Student: An asparagine on one of the target's helices meets three consecutive hydrophobic contact residues of this nanobody, and I'd like to follow what mutations do around it. The target is a DUF6894 domain-containing protein from Alphaproteobacteria: MAYTLMPLFFFNVFNDAVTMDDEGAELVDAQAARAHAVKNARSLAAECVLHGYFIASNRIEIEDENRVVVDTVRFDEAVDLRP

The starting nanobody is: QVQLVESGGGLVQAGDSLRLSCAASGRLSSNYQYGWFRQALGKEREFVAVIILFFGRTYYTDSVKGRFTISRDNAKNTVYLQMNSLKPEDTAVYYCARSRLMLLFFTDDPDDYGYWGQGTQVTVSS

Backbone model:
Amino acid sequence: MAYTLMPLFFFNVFNDAVTMDDEGAELVDAQAARAHAVKNARSLAAECVLHGYFIASNRIEIEDENRVVVDTVRFDEAVDLRP
Amino acid sequence: QVQLVESGGGLVQAGDSLRLSCAASGRLSSNYQYGWFRQALGKEREFVAVIILFFGRTYYTDSVKGRFTISRDNAKNTVYLQMNSLKPEDTAVYYCARSRLMLLFFTDDPDDYGYWGQGTQVTVSS
């Protein structure tokens, strides 16, 4: 029997607090994990903007199944800041 | 993985209130979106209400706005749907669901929900 195994990723939010992802989610690869993190970072940033601020260095860290950070999405990477 | 168990359905008359409960097998995680969908006989499952726990933000389908309220009790690992001023058109099996992934933006697409309860019947007679 063969199952298609998808890697497990954890998405930890670093803003005015640290919110660790205890469950994780299976995604096809690291690129899919990054795309997901970008969408969520944009939603977090939009909420901040509704309250009158934006913190460029806030981020979502992506960990693999061994809890090793494999990617980081900063809010100023997720949102294109224009002069 | 999470298991969801709905309760609180029943037979009521138009104008009555009911509160549905969705007990989760583990802690309600703030990274996820929890919601209620319903399926009337012969129809497709439709979005009713959702709460994004991270913000405490709620969204409702137009036909229930002002009558239904989604809420949670983190101590009991439970999400609620308070249904007031019930109408015969609210008759359906009500399903509790949780998003498959971390989801901090609104979606009414059932495909974004990976965990579902078995449903509880709500029947509203005129």

Tutor: That is target Asn40, numbering each chain sequentially rather than by an antibody scheme. Binder Met102, Leu104 and Phe105, in CDR3, lie against it, while binder Arg57 and Arg98 form salt bridges with target Glu47 and Glu23. Every structure and binding effect here is computed, not measured.

Student: Each step mutates the best binder so far, the working design. What about serine 30 to aspartate with phenylalanine 54 to aspartate? Ser30 grazes target Thr19, and Phe54 rests on Thr19 and Leu44.

Tutor: The variant ranks worse and has no reliable pose. Putting carboxylates near an acidic target, one in place of a hydrophobic contact, is probably costly.

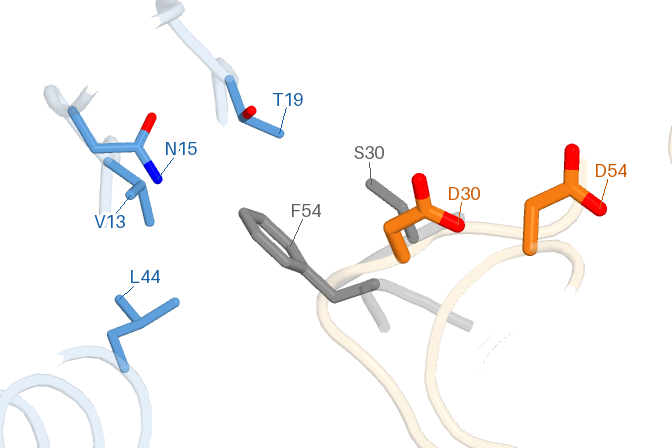
Serine 30 and phenylalanine 54 to aspartate, overlaid on the earlier pose near target Thr19 and Leu44, with old side chains gray, new ones orange and target residues blue. These views use one predicted model apiece and draw its polar contacts as dashes; only those that persist from model to model count as bonds in the text.

Student: And glutamine 33 to glutamate with leucine 104 to phenylalanine? Gln33 has no steady contact. Leu104 touches target Asn40 and Leu44, and its backbone hydrogen-bonds to Asn40 and Ser43.

Tutor: Predicted affinity increases, making this the working design. Phe104 keeps those contacts and reaches target Val13, while Glu33 stays out of the interface. The larger ring may help, though the mutations come together.

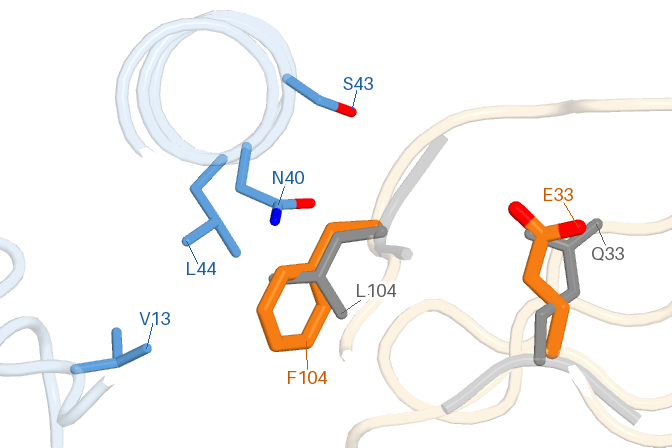
Leucine 104 to phenylalanine and glutamine 33 to glutamate, with target Val13, Asn40, Ser43 and Leu44.

Student: Suppose we take phenylalanine 104 to leucine, from its place on target Val13, Asn40 and Leu44, and serine 30 to phenylalanine, where there is now no steady contact?

Tutor: It ranks about the same, so the working design stays. Leu104 loses Val13, but binder Phe30 and Phe54 meet target Thr19, and binder Ser29 hydrogen-bonds to Glu23. Gains and losses may cancel.

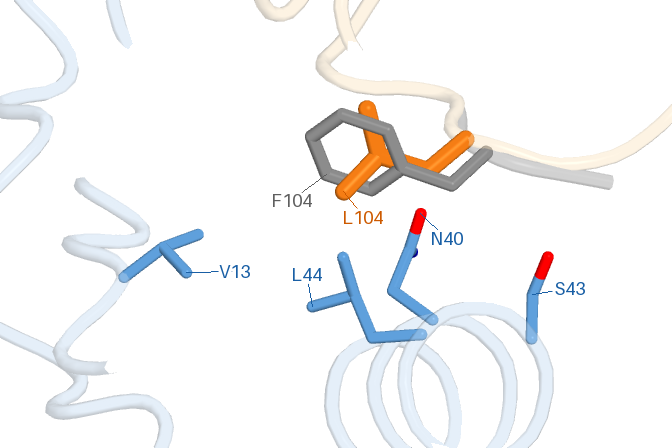
Phenylalanine 104 to leucine, with target Val13, Asn40 and Leu44.

Student: How about phenylalanine 104 to isoleucine and phenylalanine 105 to valine? Phe105 lies against target Lys39 and Asn40, beside Phe104.

Tutor: This is predicted to bind worse, with no dependable pose. Two smaller, beta-branched side chains may cover the target helix poorly.

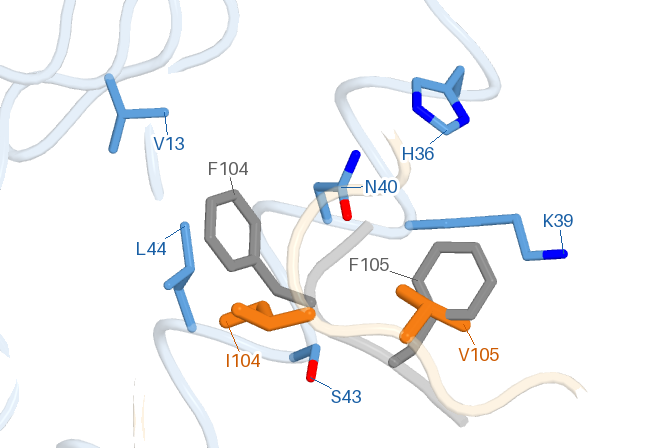
Phenylalanine 104 to isoleucine and phenylalanine 105 to valine, overlaid on the earlier pose near target Lys39, Asn40 and Leu44.

Student: Both Phe54 and Phe104 touch target Leu44. What do phenylalanine 54 to alanine and phenylalanine 104 to asparagine do?

Tutor: Predicted affinity decreases sharply, and the pose is uncertain. Neither a methyl nor a polar amide is likely to bury Leu44 as a ring does.

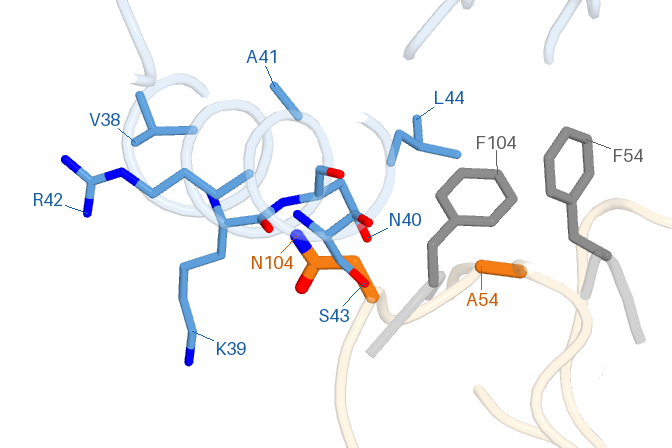
Phenylalanine 54 to alanine and phenylalanine 104 to asparagine, overlaid on the earlier pose near target Asn40 and Leu44.

Student: Next is methionine 102 to phenylalanine with phenylalanine 104 to leucine. Both old residues touch target Val13. Met102 also meets Phe11, and its backbone hydrogen-bonds to His36 and Asn40.

Tutor: The pair ranks worse. Without a trustworthy pose, the contacts cannot say which mutation is responsible.

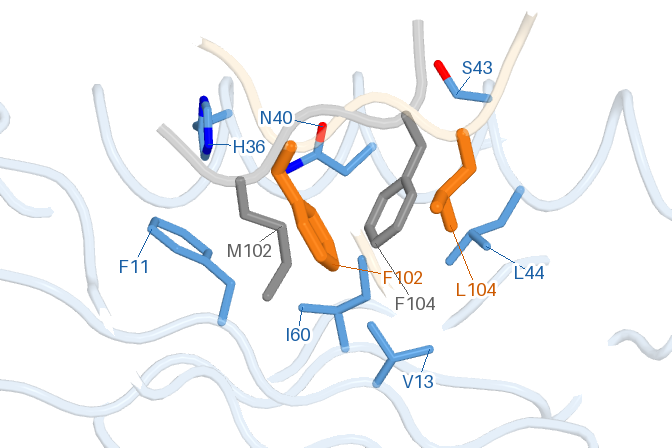
Methionine 102 to phenylalanine and phenylalanine 104 to leucine, with target Phe11, Val13 and Asn40.

Student: Take phenylalanine 55 to leucine, arginine 57 to leucine, arginine 98 to tyrosine and leucine 103 to phenylalanine together. Phe55 covers target Leu44 and Glu47, the arginines form the salt bridges, and Leu103 touches His36.

Tutor: That is predicted to bind far worse, and no clear pose emerges. Removing both positive partners of the target glutamates is a plausible cause, but four mutations share the result.

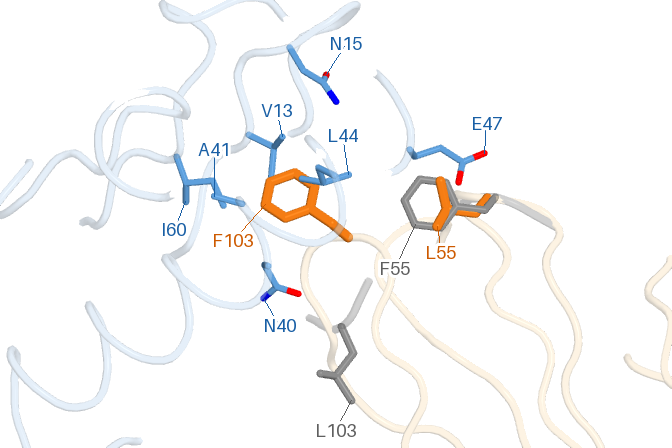
Phenylalanine 55 to leucine and leucine 103 to phenylalanine, overlaid on the earlier pose with target Asn40, Leu44 and Glu47.

Student: What if methionine 102 to phenylalanine comes with leucine 103 to isoleucine? The old residues sit on target Phe11 and Val13, and on His36, respectively.

Tutor: Predicted affinity decreases. Phe102 reproduces the methionine's contacts, while Ile103 only brushes His36 and Asn40. Looser packing there may be the cost.

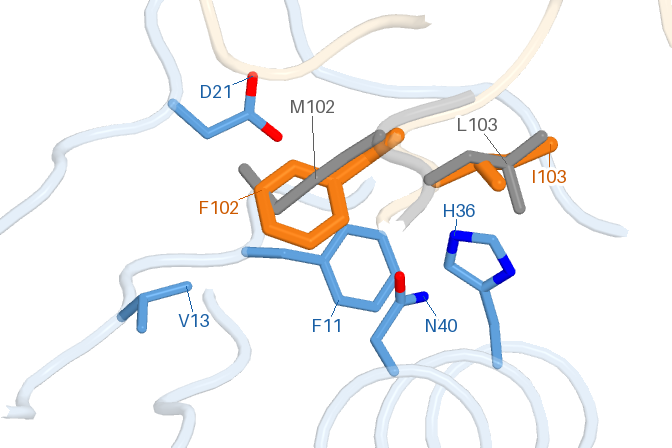
Methionine 102 to phenylalanine and leucine 103 to isoleucine, with target Phe11, Val13, His36 and Asn40.

Student: And asparagine 31 to aspartate with arginine 98 to tyrosine? Asn31 skims target Thr19 and Met20, and Arg98 pairs with Glu23.

Tutor: It ranks worse. Asp31 sits near the like charge of target Asp21, Tyr98 hardly reaches Glu23, and binder Leu101 loses Leu27. Both mutations probably weaken the charge match with this acidic loop.

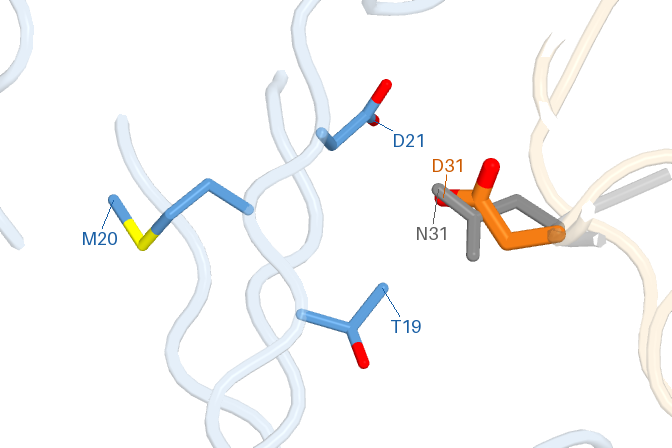
Asparagine 31 to aspartate, with target Thr19, Met20 and Asp21.

Student: What happens with phenylalanine 54 to leucine, against target Leu44, and arginine 57 to lysine, opposite Glu47?

Tutor: Predicted affinity is essentially unchanged, and the working design stands. Lys57 keeps the salt bridge, suggesting that either positive side chain serves. Leu54 only grazes Leu44 and binder Phe104 loses Val13, apparently at little cost.

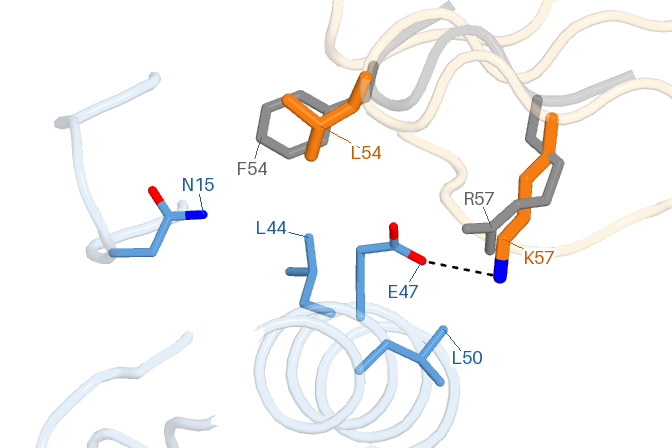
Arginine 57 to lysine and phenylalanine 54 to leucine, with target Leu44 and Glu47.

Student: Then arginine 98 to threonine and leucine 103 to tyrosine, where the old residues meet target Glu23 and His36?

Tutor: The design ranks far worse and lacks a credible pose. Threonine cannot form the salt bridge, and every variant replacing Arg98 has lost ground, though always with other mutations present.

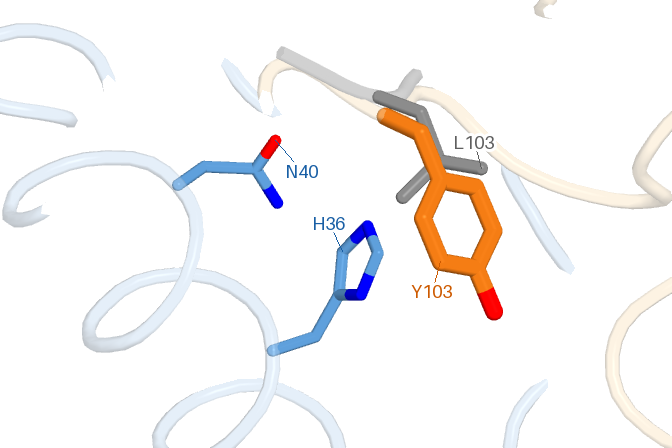
Leucine 103 to tyrosine, with target His36 and Asn40.

Student: Consider phenylalanine 55 to glycine and phenylalanine 104 to tryptophan. Both rings touch target Leu44, with Phe55 also on Glu47 and Phe104 on Val13 and Asn40.

Tutor: It is predicted to bind worse, with the pose unresolved. Glycine leaves no side chain to pack, and tryptophan may be too bulky.

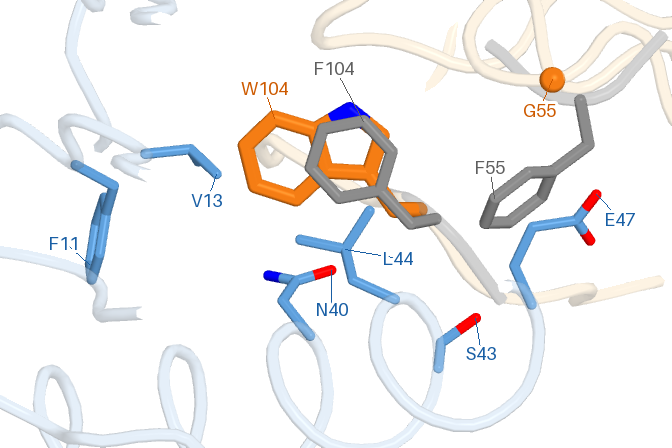
Phenylalanine 104 to tryptophan and phenylalanine 55 to glycine, with target Val13, Leu44 and Glu47.

Student: What of phenylalanine 54 to tyrosine and phenylalanine 104 to tyrosine, the pair sharing target Leu44?

Tutor: Predicted affinity increases greatly, and this becomes the working design. Both rings keep Leu44, and Tyr54 hydrogen-bonds to target Asn15. Binder Arg100 gains a hydrogen bond to the Glu26 backbone, although Tyr104 loses its bond to Ser43 and Met102 leaves Phe11. Added polar contacts with preserved ring packing may explain it.

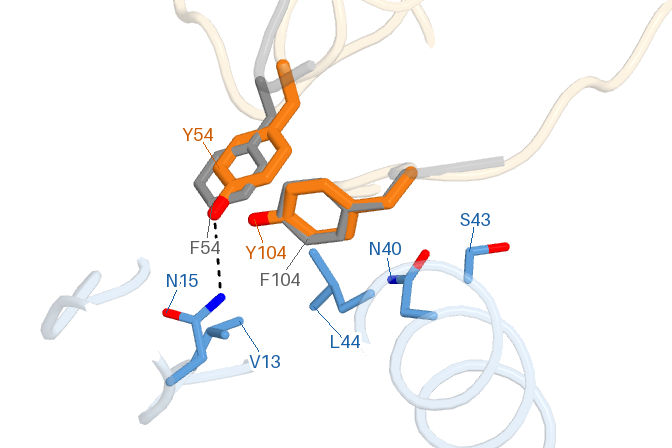
Phenylalanines 54 and 104 to tyrosine, with target Val13, Asn15, Asn40 and Leu44.

Student: From there, methionine 102 to phenylalanine and tyrosine 104 to phenylalanine? Met102 now rests on target Asp21, and Tyr104 on Val13, Asn40 and Leu44.

Tutor: That ranks far worse. Phe102 lies against target Phe11, His36, Asn40 and Ile60, losing its backbone bond to Asn40. Phe104 regains the bond to Ser43, and binder Tyr32 meets Glu23. These contacts don't readily explain so large a drop.

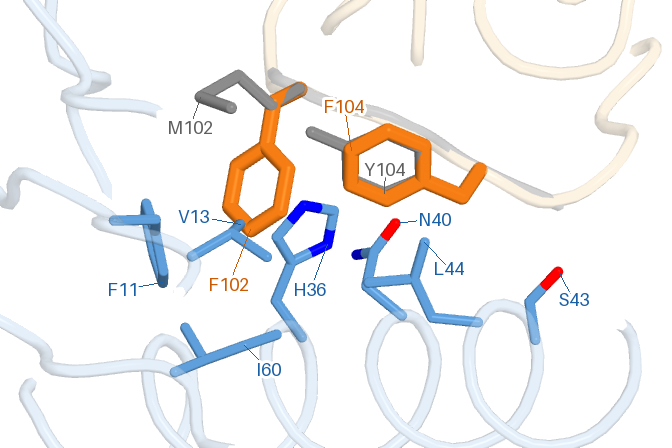
Methionine 102 and tyrosine 104 to phenylalanine, with target Phe11, His36, Asn40 and Ile60.

Student: And methionine 102 to phenylalanine with asparagine 31 to glycine? Met102 is still on target Asp21, and Asn31 just brushes Thr19.

Tutor: This is predicted to bind better and is carried forward. Phe102 spans target Phe11, Val13, Thr19, Met20 and Asp21, keeping its backbone bonds to His36 and Asn40, while binder Phe105 loses its packing on those two. Gly31 still only brushes Thr19. Since Phe102 also appears in poorer variants, its value probably depends on its surroundings; glycine may let it settle differently.

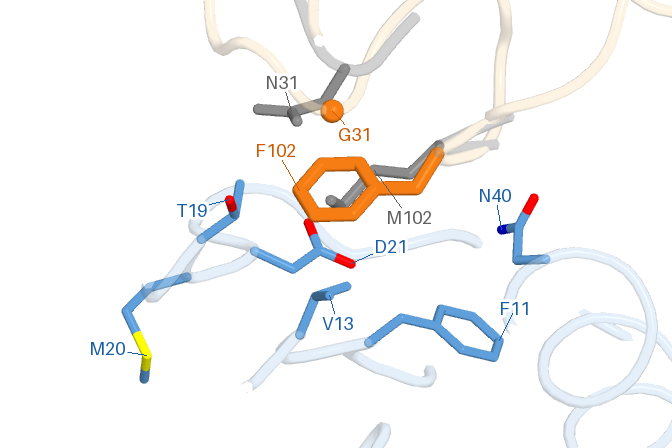
Methionine 102 to phenylalanine and asparagine 31 to glycine, with target Phe11, Val13, Thr19, Met20 and Asp21.

Student: Now serine 29 to asparagine, tyrosine 54 to phenylalanine, tyrosine 104 to phenylalanine and proline 110 to glutamate. Ser29 grazes target Thr19, both tyrosines touch Leu44, Tyr54 bonds to Asn15, and Pro110 has no steady contact.

Tutor: It ranks better, giving a new working design. Asn29 hydrogen-bonds to the target Met20 backbone, Phe54 trades Asn15 for packing on Ala17, Phe104 keeps the tyrosine's contacts, and Glu110 has no steady partner. The new bond may help, and the hydroxyls seem dispensable in this setting.

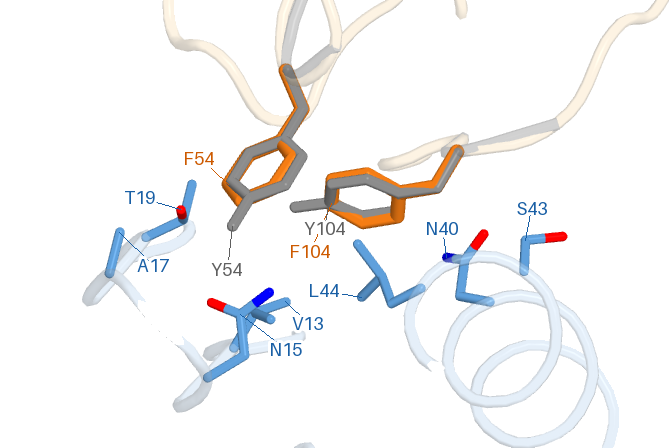
Tyrosines 54 and 104 to phenylalanine, with target Val13, Asn15, Ala17 and Leu44.

Student: What about arginine 100 to serine and phenylalanine 102 to arginine? Arg100 bonds to the target Glu26 backbone, and Phe102 stretches from Phe11 to Asp21.

Tutor: Predicted affinity decreases steeply. Arg102 forms a salt bridge with Asp21 but gives up the ring's other packing. Ser100 barely reaches target Ala25, and binder Asn29 loses its Met20 bond, though Tyr32 meets Glu23. The new charge pair probably cannot repay those losses.

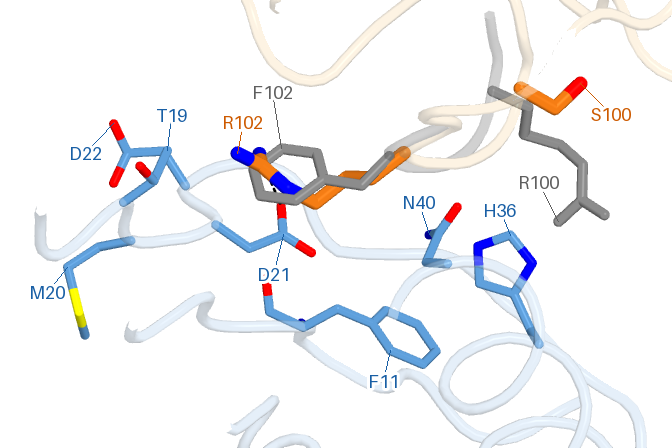
Phenylalanine 102 to arginine and arginine 100 to serine, with target Phe11, Thr19, Met20 and Asp21.

Student: And phenylalanine 102 to serine with phenylalanine 104 to proline? Both touch target Val13 and hydrogen-bond to Asn40 through their backbones.

Tutor: The variant is predicted to bind far worse, with no reliable pose. Both rings disappear, and proline, lacking a backbone NH, may also distort the loop.

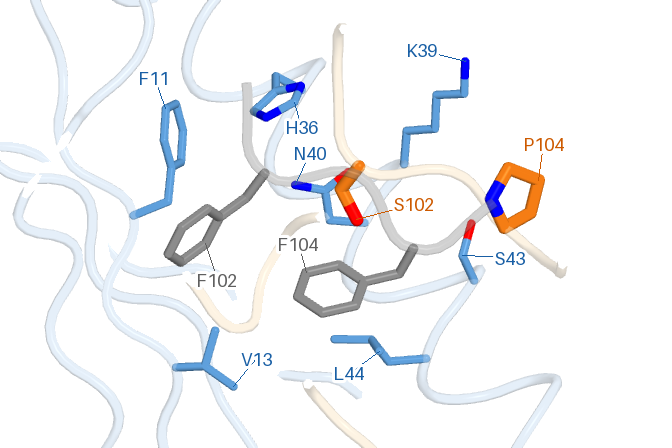
Phenylalanine 102 to serine and phenylalanine 104 to proline, with target Phe11, Val13, Asn40 and Leu44.

Student: Which design comes out best?

Tutor: The one carrying Asn29, Gly31, Glu33, Phe102, Phe104 and Glu110. It ranks far better than the start, and its predicted interface is confident: QVQLVESGGGLVQAGDSLRLSCAASGRLNSGYEYGWFRQALGKEREFVAVIILFFGRTYYTDSVKGRFTISRDNAKNTVYLQMNSLKPEDTAVYYCARSRLFLFFFTDDEDDYGYWGQGTQVTVSS

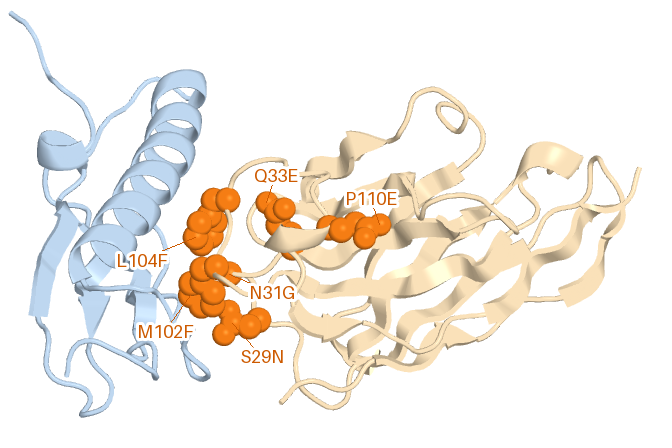
The final complex, with the target pale blue, the binder pale orange and side chains that differ from the start as orange spheres.

Student: So what does this target want from a binder?

Tutor: The predictions favor hydrophobic CDR3 side chains around target Asn40, anchored by backbone hydrogen bonds. Binder position 104 suits phenylalanine or tyrosine against Val13 and Leu44, with leucine tolerable in some settings. Position 102 takes methionine or, with suitable partners, phenylalanine toward Phe11. Leu101 and Phe105 cover the helix near His36 and Lys39, while rings at 54 and 55 cover Leu44, with leucine tolerated at 54.

At the edges, they favor a positive charge at binder 57 for target Glu47, Arg98 for Glu23, and Arg100 and Asn29 for backbone hydrogen bonds. They disfavor acidic residues facing the loop around target Asp21, losing the salt bridges, and small or charged replacements for the central hydrophobic residues. Because the mutations come in groups, each preference is an inference.